# Substitutions in an antibody Fv against a TrfB repressor domain protein

The target was a bacterial TrfB transcriptional repressor protein domain-containing protein: MTAEQYDALVKLMRGSPDSAGNLAARRVLVDGVSKAEAGRETGASRSTVHLTVKRYIEGYELMKKVFSS

The starting Fv, with heavy (HC) and light (LC) chains each numbered sequentially, was: VH: EVQLVQSGAEVKKPGASVKVSCKASGYTFTDYYMHWVRQAPGQGLEWIGYIDPDDGDTTYARKFQGRVTMTADTSTSTVYMELSSLRSEDTAVYYCARTVTQLPGDLAYWGQGTLVTVSS VL: DVQVTQSPSSLSASVGDRVTITCRSSQSSSALKFFIDISWYLHKPGKAPQLLIYETSNRASGVPDRFSGSGSGTDFTLTISSLQPEDFATYYCQQHLGGILTFGQGTKVEIK

Predicted complex (target, then binder):
């Protein structure tokens, strides 16, 4: 996922781009950092990192599926 | 070093079930999706589905919906694929494969394959 | 469901030849073409498939420079700039879209 794609997805899904969870998820989805390391960098809990990452993966995949057909 | 080691070959009768294991090592098991792909003799590659080992969430190809179950055991870093109501056309080599990135696509690392033979 | 079609189904070539294999997605969404990604795999009998190209044009770790991927929209290409003896295999494209993976039917590259 590119930085531009991630940032657009957060905006469309009305996420909080400056939250610890979103900062962590960005590190995971854009930069390929592990969920554990992203949590350490941002102070987000491991479960917050997972749930935030999963939220944006699911949104990304749904958007691609709907707009590709 | 990323390694995926699968359980051994299986011989089954029609109507039975098979459960294939895939033990992962060399990376953080819960960070990457695990897929299952098969190849029947003389056929191409066929995607079965994937599991997120972090939460157990699964997605299955339509053809296998209702016959396949994937599970993950984080304590042993092992994924299982169970295929029920076996038919002769389910004879194939079954592969587990891990994604390149933490997104649920593109398969970088493959297990050695497990031959499942279904014969009467 | 999305279909992906490879062309050709088979080809004969010599060592040193430039080989081009195409993959076409049944998707028609030109407005969202940056969401369509193709990966390419090499598969030899008795071995696990090997990822060559992911996200349309990225070479996987350890894949030689002679392999390149390109394309956009619904049309994608794998190119082998100079075929080597180890490159005789079956090649698969694969689309990843909406959490669903779809493999092409395969292209067998045989020695001439």
């Amino acid at each position: 996922m590119t930085a531009e794609q991630y940032d657009a997805l957060v905006k469309l899904m009305r996420g909080s781009p400056d939250s610890a969870g979103n900062l962590a998820a960005r590190r995971v989805l854009v930069d390929g950092v592990s969920k554990a390391e992203a949590g350490r960098e941002t102070g987000a809990s491991r479960s917050t990192v997972h749930l935030t990452v999963k939220r944006y993966i699911e949104g990304y995949e749904l958007m691609k599926k709907v707009f590709s057909s | 070093e990323v390694q995926l080691v699968q359980s051994g070959a299986e011989v089954k009768k029609p109507g039975a079930s098979v459960k294939v294991s895939c033990k992962a090592s060399g990376y953080t098991f819960t960070d990457y999706y695990m897929h299952w792909v098969r190849q029947a003799p003389g056929q191409g590659l066929e995607w079965i589905g994937y599991i997120d080992p972090d939460d157990g969430d699964t997605t299955y190809a339509r053809k296998f919906q209702g016959r396949v179950t994937m599970t993950a055991d984080t304590s042993t870093s092992t994924v299982y694929m169970e295929l029920s109501s076996l038919r002769s056309e389910d004879t194939a080599v079954y592969y587990c494969a891990r994604t390149v990135t933490q997104l649920p696509g593109d398969l970088a690392y493959w297990g050695q394959g497990t031959l499942v033979t279904v014969s009467s | 469901d999305v279909q992906v079609t490879q062309s050709p189904s088979s080809l004969s070539a010599s060592v040193g030849d430039r080989v081009t294999i195409t993959c076409r997605s049944s998707q028609s969404s030109s407005a969202l073409k940056f969401f369509i990604d193709i990966s390419w795999y090499l598969h030899k009998p008795g071995k696990a498939p090997q990822l060559l190209i992911y996200e349309t044009s990225n070479r996987a770790s350890g894949v030689p420079d002679r392999f390149s991927g390109s394309g956009s929209g619904t049309d994608f290409t794998l190119t082998i700039s100079s075929l080597q003896p180890e490159d005789f295999a079956t090649y698969y494209c694969q689309q990843h879209l909406g959490g669903i993976l779809t493999f092409g039917q395969g292209t067998k590259v045989e020695i001439k």

Every structure and binding outcome here came from prediction, not measurement.

## HC Y33D and LC L97H

Consider HC Y33D with LC L97H, which greatly worsened predicted binding. In the starting design, the first reference, HC Tyr33 grazed target Lys54 and Ile57, while LC Leu97 rested against target Lys64 and Ser68. The variant could not be placed reliably, leaving the responsible substitution unknown.

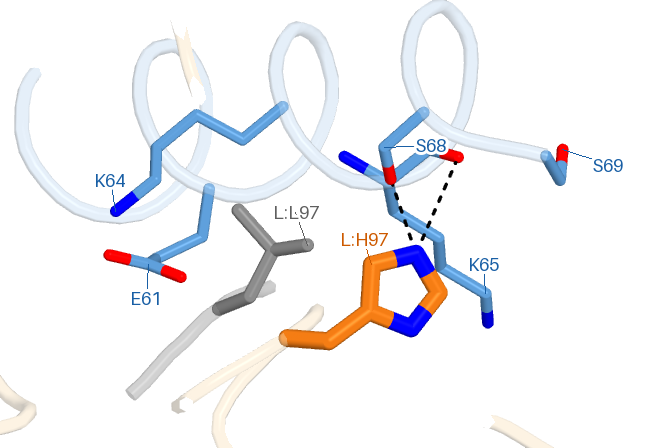
LC L97H near target Lys64 and Ser68, with the old side chain gray, the new one orange and target residues blue. Throughout, dashed lines are the polar contacts of just the one model drawn; the text goes by what most predictions agree on, which may be fewer bonds.

## HC D31E and LC L32I

Under HC D31E and LC L32I, predicted binding was worse. The longer HC Glu31 settled against target Ser34 and Lys35 and hydrogen-bonded to the latter's backbone, where aspartate had only brushed past. LC Ile32 kept leucine's contact with target Phe67 and added Ser68. These extra contacts did not explain the loss.

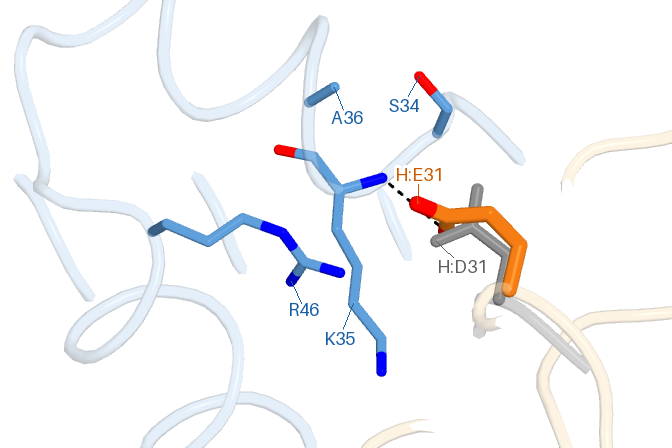
HC D31E beside target Ser34, Lys35 and Arg46.

## HC Y33H and HC L103D

For HC Y33H with HC L103D, the prediction was a large loss of affinity. No dependable complex emerged. HC Leu103 had lain against target Met1 and Ile57, so a charge on that greasy patch was plausibly costly, though HC His33 may have contributed.

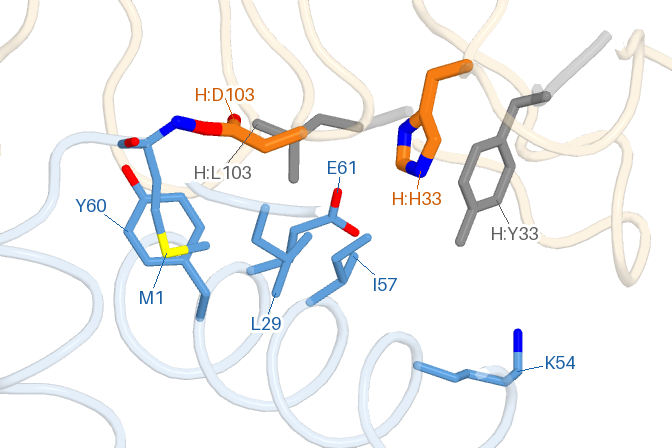
HC L103D and Y33H among target Met1, Lys54, Ile57 and Tyr60.

## LC S29G and LC G98Y

When LC S29G and LC G98Y were introduced, the modelled complex was weaker. LC Ser29 had touched target Ser68, and the LC Gly98 backbone had hydrogen-bonded to target Glu61. The variant's geometry was too uncertain to show whether either contact survived.

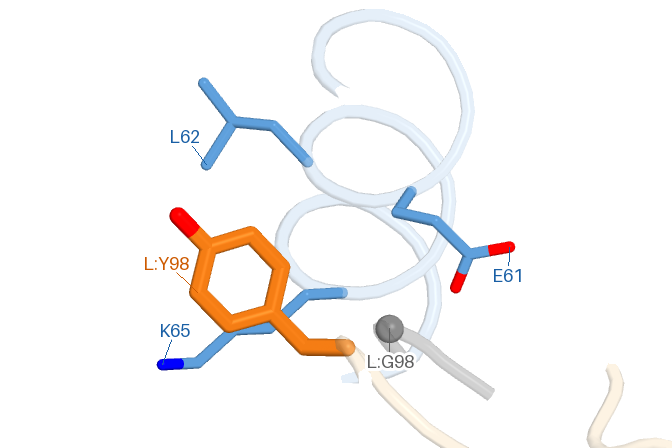
LC G98Y near target Glu61 and Lys65.

## HC Q102R and LC H96F

Consider HC Q102R with LC H96F, which improved predicted binding and became the reference. HC Arg102 kept glutamine's contacts with target Val28 and the Gly32 backbone, but not its bond to Val33. LC Phe96 leaned on target Glu61, which histidine had hardly reached. Elsewhere, LC Ser28 gained a backbone hydrogen bond with target Ser68 as LC Leu97 lost touch with that residue. Closer packing by the larger ring may have helped, but neither substitution was tested alone.

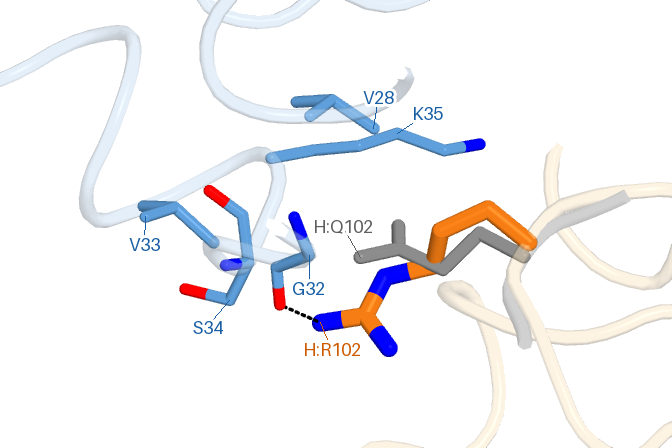
HC Q102R beside target Val28, Gly32 and Val33.

## LC I36L and LC F96G

Under LC I36L and LC F96G, predicted binding was essentially unaffected, and the reference stayed. LC Leu36 touched target Ser68 as isoleucine had. LC Gly96 traded ring packing on target Glu61 for a backbone hydrogen bond to Lys64, while HC Pro104 and LC Gly99 picked up Glu61, perhaps compensating.

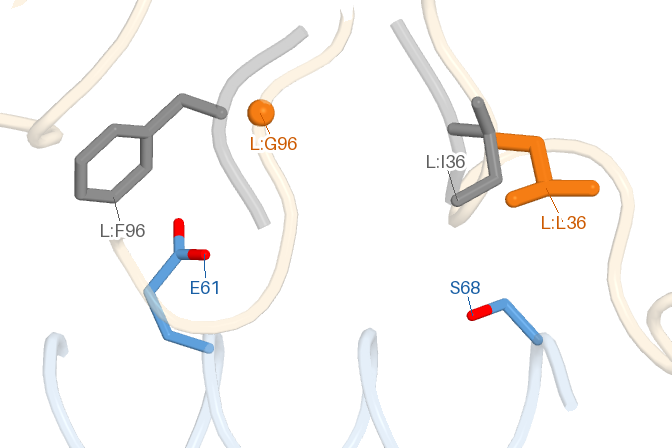
LC F96G and I36L with target Glu61 and Ser68.

## HC D31Y and LC F35S

For HC D31Y with LC F35S, the computed outcome was a steep drop in affinity. HC Asp31 had touched target Ser34, while LC Phe35 had covered target Tyr60, Met63 and Lys64. Small, polar serine probably could not replace that ring, although the lack of a trustworthy structure left the cause open.

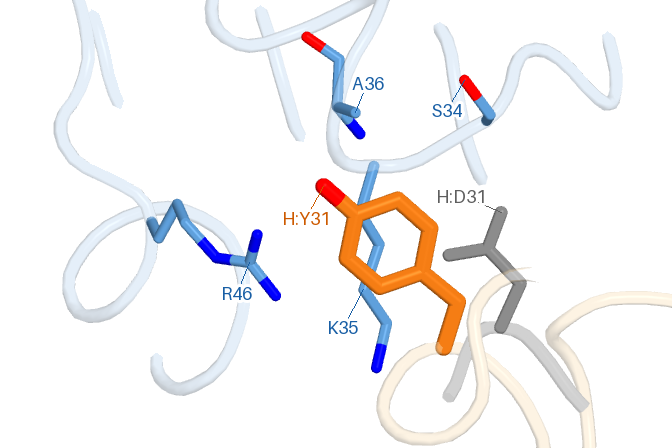
HC D31Y near target Ser34, Lys35 and Arg46.

## HC Y33W and LC I36Y

With HC Y33W and LC I36Y in place, the predicted complex was weaker. HC Trp33 preserved tyrosine's packing against target Ile57, but LC Tyr36 lost isoleucine's contact with target Ser68. LC Gln27 and Ser28 also let go of Ser68, and LC Gly98 of target Glu61, suggesting that the bulky tyrosine disturbed the light-chain loops.

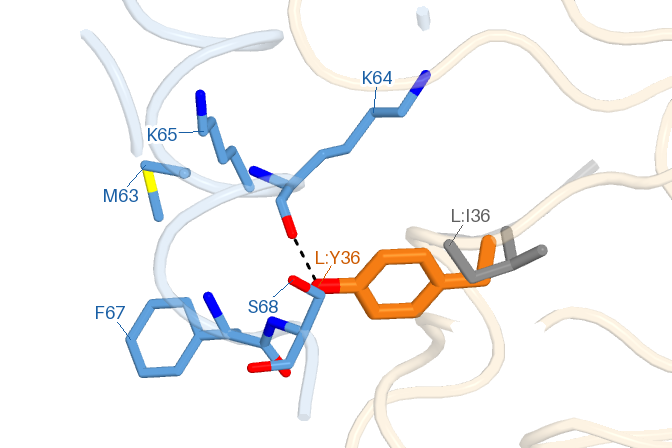
LC I36Y near target Lys64, Phe67 and Ser68.

## HC V100R and LC G98F

Consider HC V100R with LC G98F, which sharply worsened predicted binding. LC Phe98 kept the backbone bond to target Glu61 and added packing on Lys65 and Ser68, while LC Gln27 lost Ser68. Neither valine nor arginine at HC 100 engaged the target steadily. The contacts, mostly gains, did not account for the result.

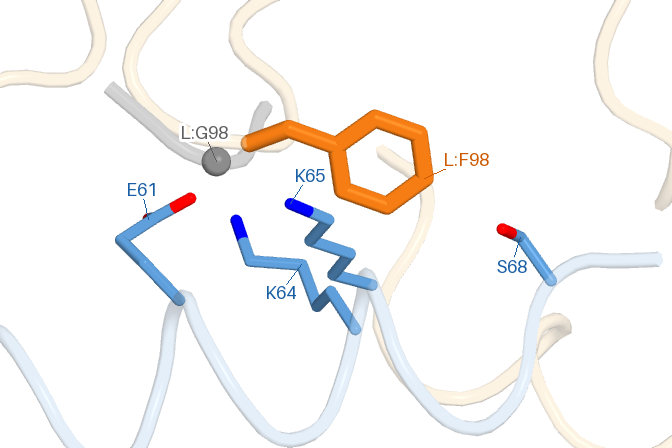
LC G98F beside target Glu61, Lys65 and Ser68.

## LC F35E and LC L97Y

Under LC F35E and LC L97Y, expected binding was far worse. LC Glu35 abandoned the ring's contacts with target Tyr60, Met63 and Lys64, and LC Ser28 and Gly98 lost backbone hydrogen bonds. LC Phe34 partly filled in, and LC Tyr97 added hydrogen bonds to target Ser68 and the Lys65 backbone. Those gains apparently could not offset swapping a hydrophobic anchor for a charge.

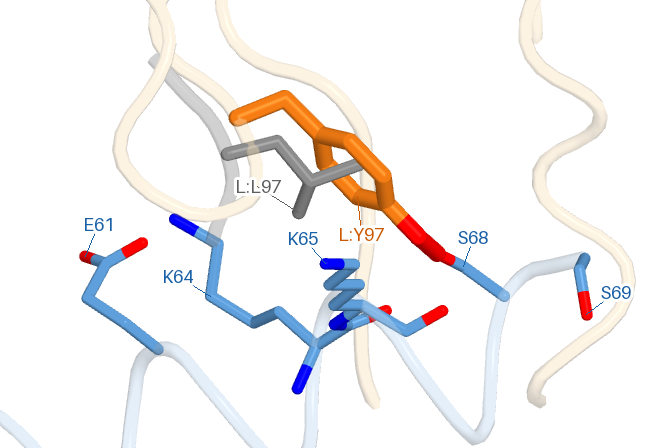
LC L97Y beside target Lys64, Lys65 and Ser68.

## HC D54K and LC F96A

HC D54K with LC F96A brought a large predicted loss of affinity. HC Asp54 had formed salt bridges with target Lys35 and Arg46 and a hydrogen bond to His50, so lysine there probably met repulsion. LC Ala96 also removed the ring that lay against target Glu61. No convincing arrangement was found.

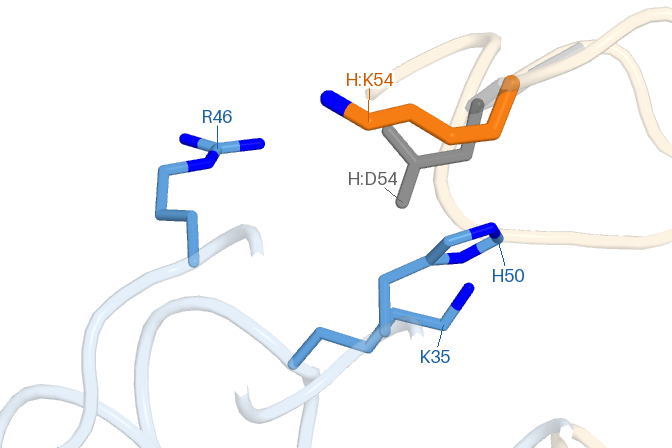
HC D54K among target Lys35, Arg46 and His50.

## HC Y33R and LC F96H

When HC Y33R and LC F96H were introduced, the modelled complex was much weaker. Its structure was uncertain, but LC His96 had been compatible with a defined interface in the starting design. Suspicion therefore fell more on HC Arg33, which replaced an aromatic contact on target Ile57 with a positive charge near Lys54.

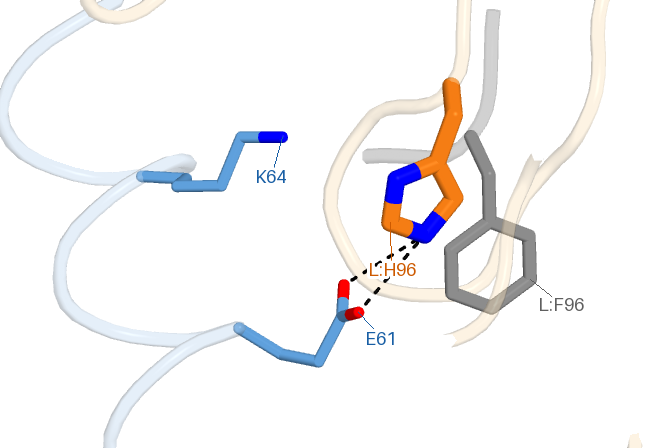
LC F96H near target Glu61 and Lys64.

## HC R102S and HC P104K

Consider HC R102S with HC P104K, which severely worsened predicted binding. HC Arg102 had held target Val28 and the Gly32 backbone, and HC Pro104 had sat on target Ile57. Losing a long side chain and a rigid proline may have unsettled this loop, though no reliable model showed how.

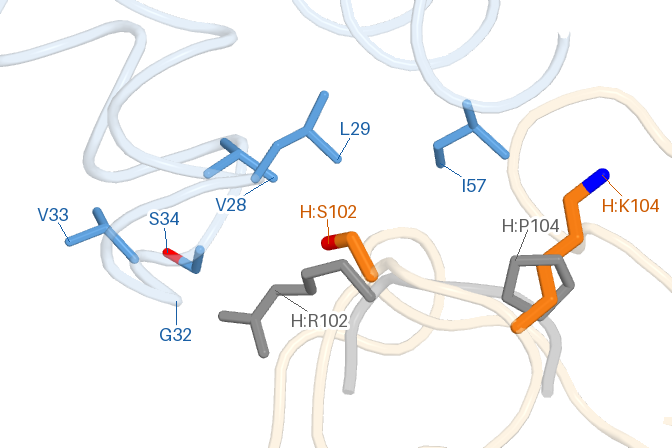
HC R102S and P104K with target Val28, Gly32 and Ile57.

## LC A31S and LC I36L

Under LC A31S and LC I36L, predicted binding was better, and both were carried forward. LC Ser31 skimmed target Phe67 and Ser68, where alanine had made no lasting contact. LC Leu36 stayed on Ser68, while LC Gln27 lost it. These small shifts explained little, although I36L's earlier appearance in a neutral pair hinted that the serine mattered.

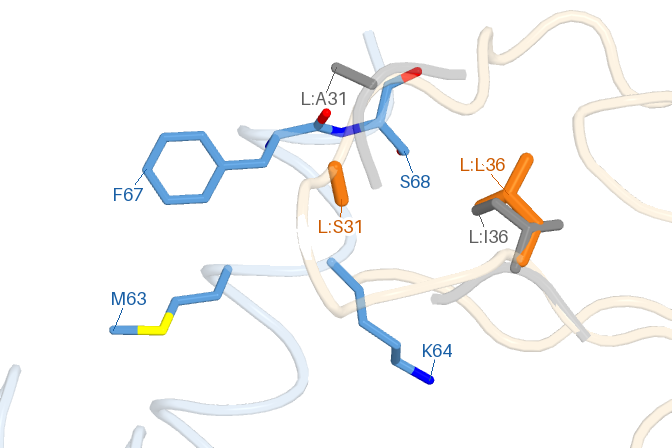
LC A31S and I36L near target Phe67 and Ser68, with the old binder laid onto the new pose.

## HC D52R and LC L97Y

For HC D52R with LC L97Y, the prediction was a heavy loss of affinity. HC Asp52 had formed a salt bridge with target Lys54, and LC Leu97 had rested on target Lys64 and Lys65. The variant's placement was unresolved. Since LC Tyr97 had fitted into an interface before, the charge reversal seemed the likelier cause.

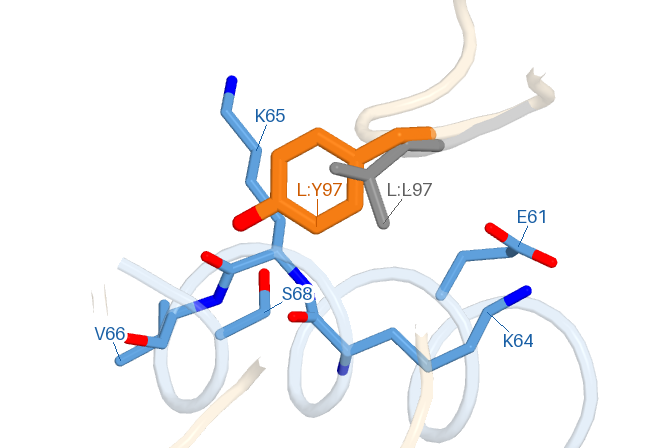
LC L97Y near target Lys64, Lys65 and Ser68, with the variant laid onto the reference's pose.

## HC T30R and LC S31A

Once HC T30R and LC S31A were introduced, the computed complex was weaker. HC Thr30 had hydrogen-bonded to target Arg46 and, through its backbone, to Lys35. Arginine lost both bonds and set its own positive charge beside Arg46, a likely penalty. LC Ala31 also gave up serine's faint contact with target Ser68, so both substitutions may have mattered.

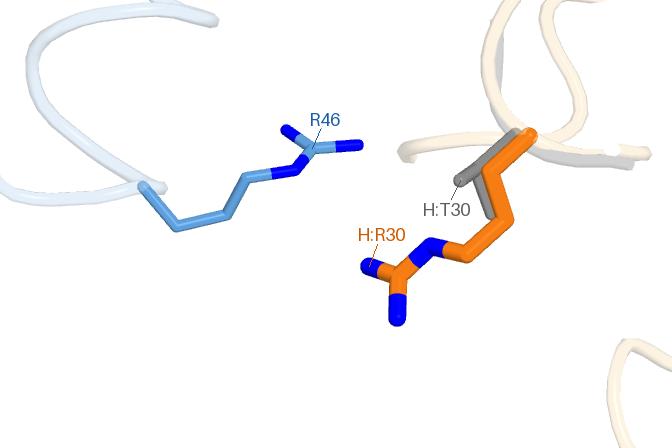
HC T30R beside target Arg46.

## LC L36D and LC T56D

Consider LC L36D with LC T56D, which improved predicted binding and became the reference. LC Asp36 exchanged packing on target Ser68 for a backbone hydrogen bond to Lys64, while LC 56 had no stable target contact before or after. LC Gln27 gained target Lys65 and Ser68, and LC Ser29 gained Lys64, although HC Pro104 lost target Ile57 and LC Gly98 lost Glu61. Extra negative charge may have suited this lysine-bearing stretch, but the credit could not be divided.

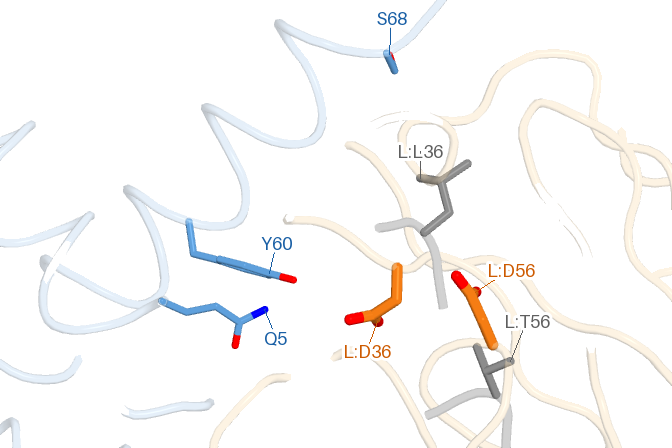
LC L36D and T56D with target Gln5, Tyr60 and Ser68.

## LC F34L and LC F35E

Under LC F34L and LC F35E, predicted binding was much worse. LC Phe34 had covered target Gln5, Ala8 and Tyr60, whereas leucine moved to Met63 and Lys64. LC Glu35 made only a backbone hydrogen bond to target Tyr60, replacing packing across Tyr60, Met63, Lys64 and Phe67. LC Gln27 and Asp36 lost contacts too. The result again suggested that this surface favored aromatic rings.

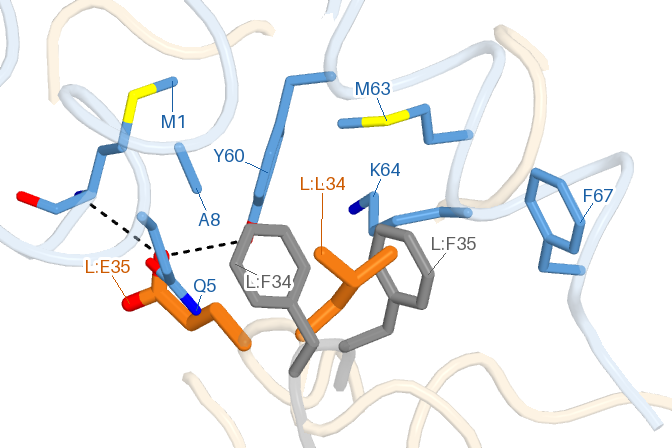
LC F35E and F34L among target Gln5, Tyr60, Met63 and Phe67.

## The resulting design

The best design carried HC Q102R and LC A31S, I36D (by way of leucine), T56D and H96F. It was predicted to bind far better than the start, with a confidently modelled interface.

Its sequence was: VH: EVQLVQSGAEVKKPGASVKVSCKASGYTFTDYYMHWVRQAPGQGLEWIGYIDPDDGDTTYARKFQGRVTMTADTSTSTVYMELSSLRSEDTAVYYCARTVTRLPGDLAYWGQGTLVTVSS VL: DVQVTQSPSSLSASVGDRVTITCRSSQSSSSLKFFDDISWYLHKPGKAPQLLIYEDSNRASGVPDRFSGSGSGTDFTLTISSLQPEDFATYYCQQFLGGILTFGQGTKVEIK

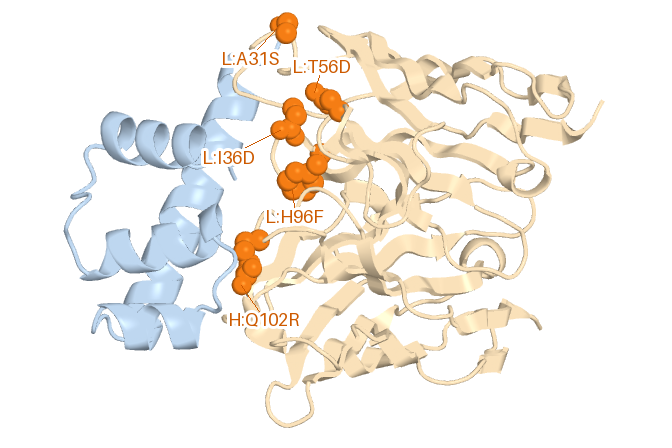
The whole final complex, with the target pale blue, the binder pale orange and side chains that differ from the start as orange spheres.

## What the target wanted from a binder

The predictions favored acidic side chains opposite the target's basic ones. HC Asp52, Asp55 and Asp57 paired with target Lys54, HC Asp54 with target Lys35 and Arg46, and LC Asp37 with target Lys64. Every variant placing a positive charge at HC 30, 33, 52 or 54 fared worse.

They also favored hydrophobic cover on the target's helices: HC Tyr33 and Leu103 on target Ile57, and LC Phe34 and Phe35 around target Tyr60. All three variants replacing LC Phe35 with a polar or charged residue were predicted to bind far worse. Hydrogen bonds completed the interface, from HC Arg102 to the backbone of target Gly32 and Val33, and from the light chain to target Lys64, Lys65, Ser68 and Ser69.

Because substitutions came in pairs, rules for single positions remained inferences. Still, the predictions favored keeping the acidic cluster and aromatic anchors, and avoiding bulky rings at LC 36, 97 and 98, even where they added contacts.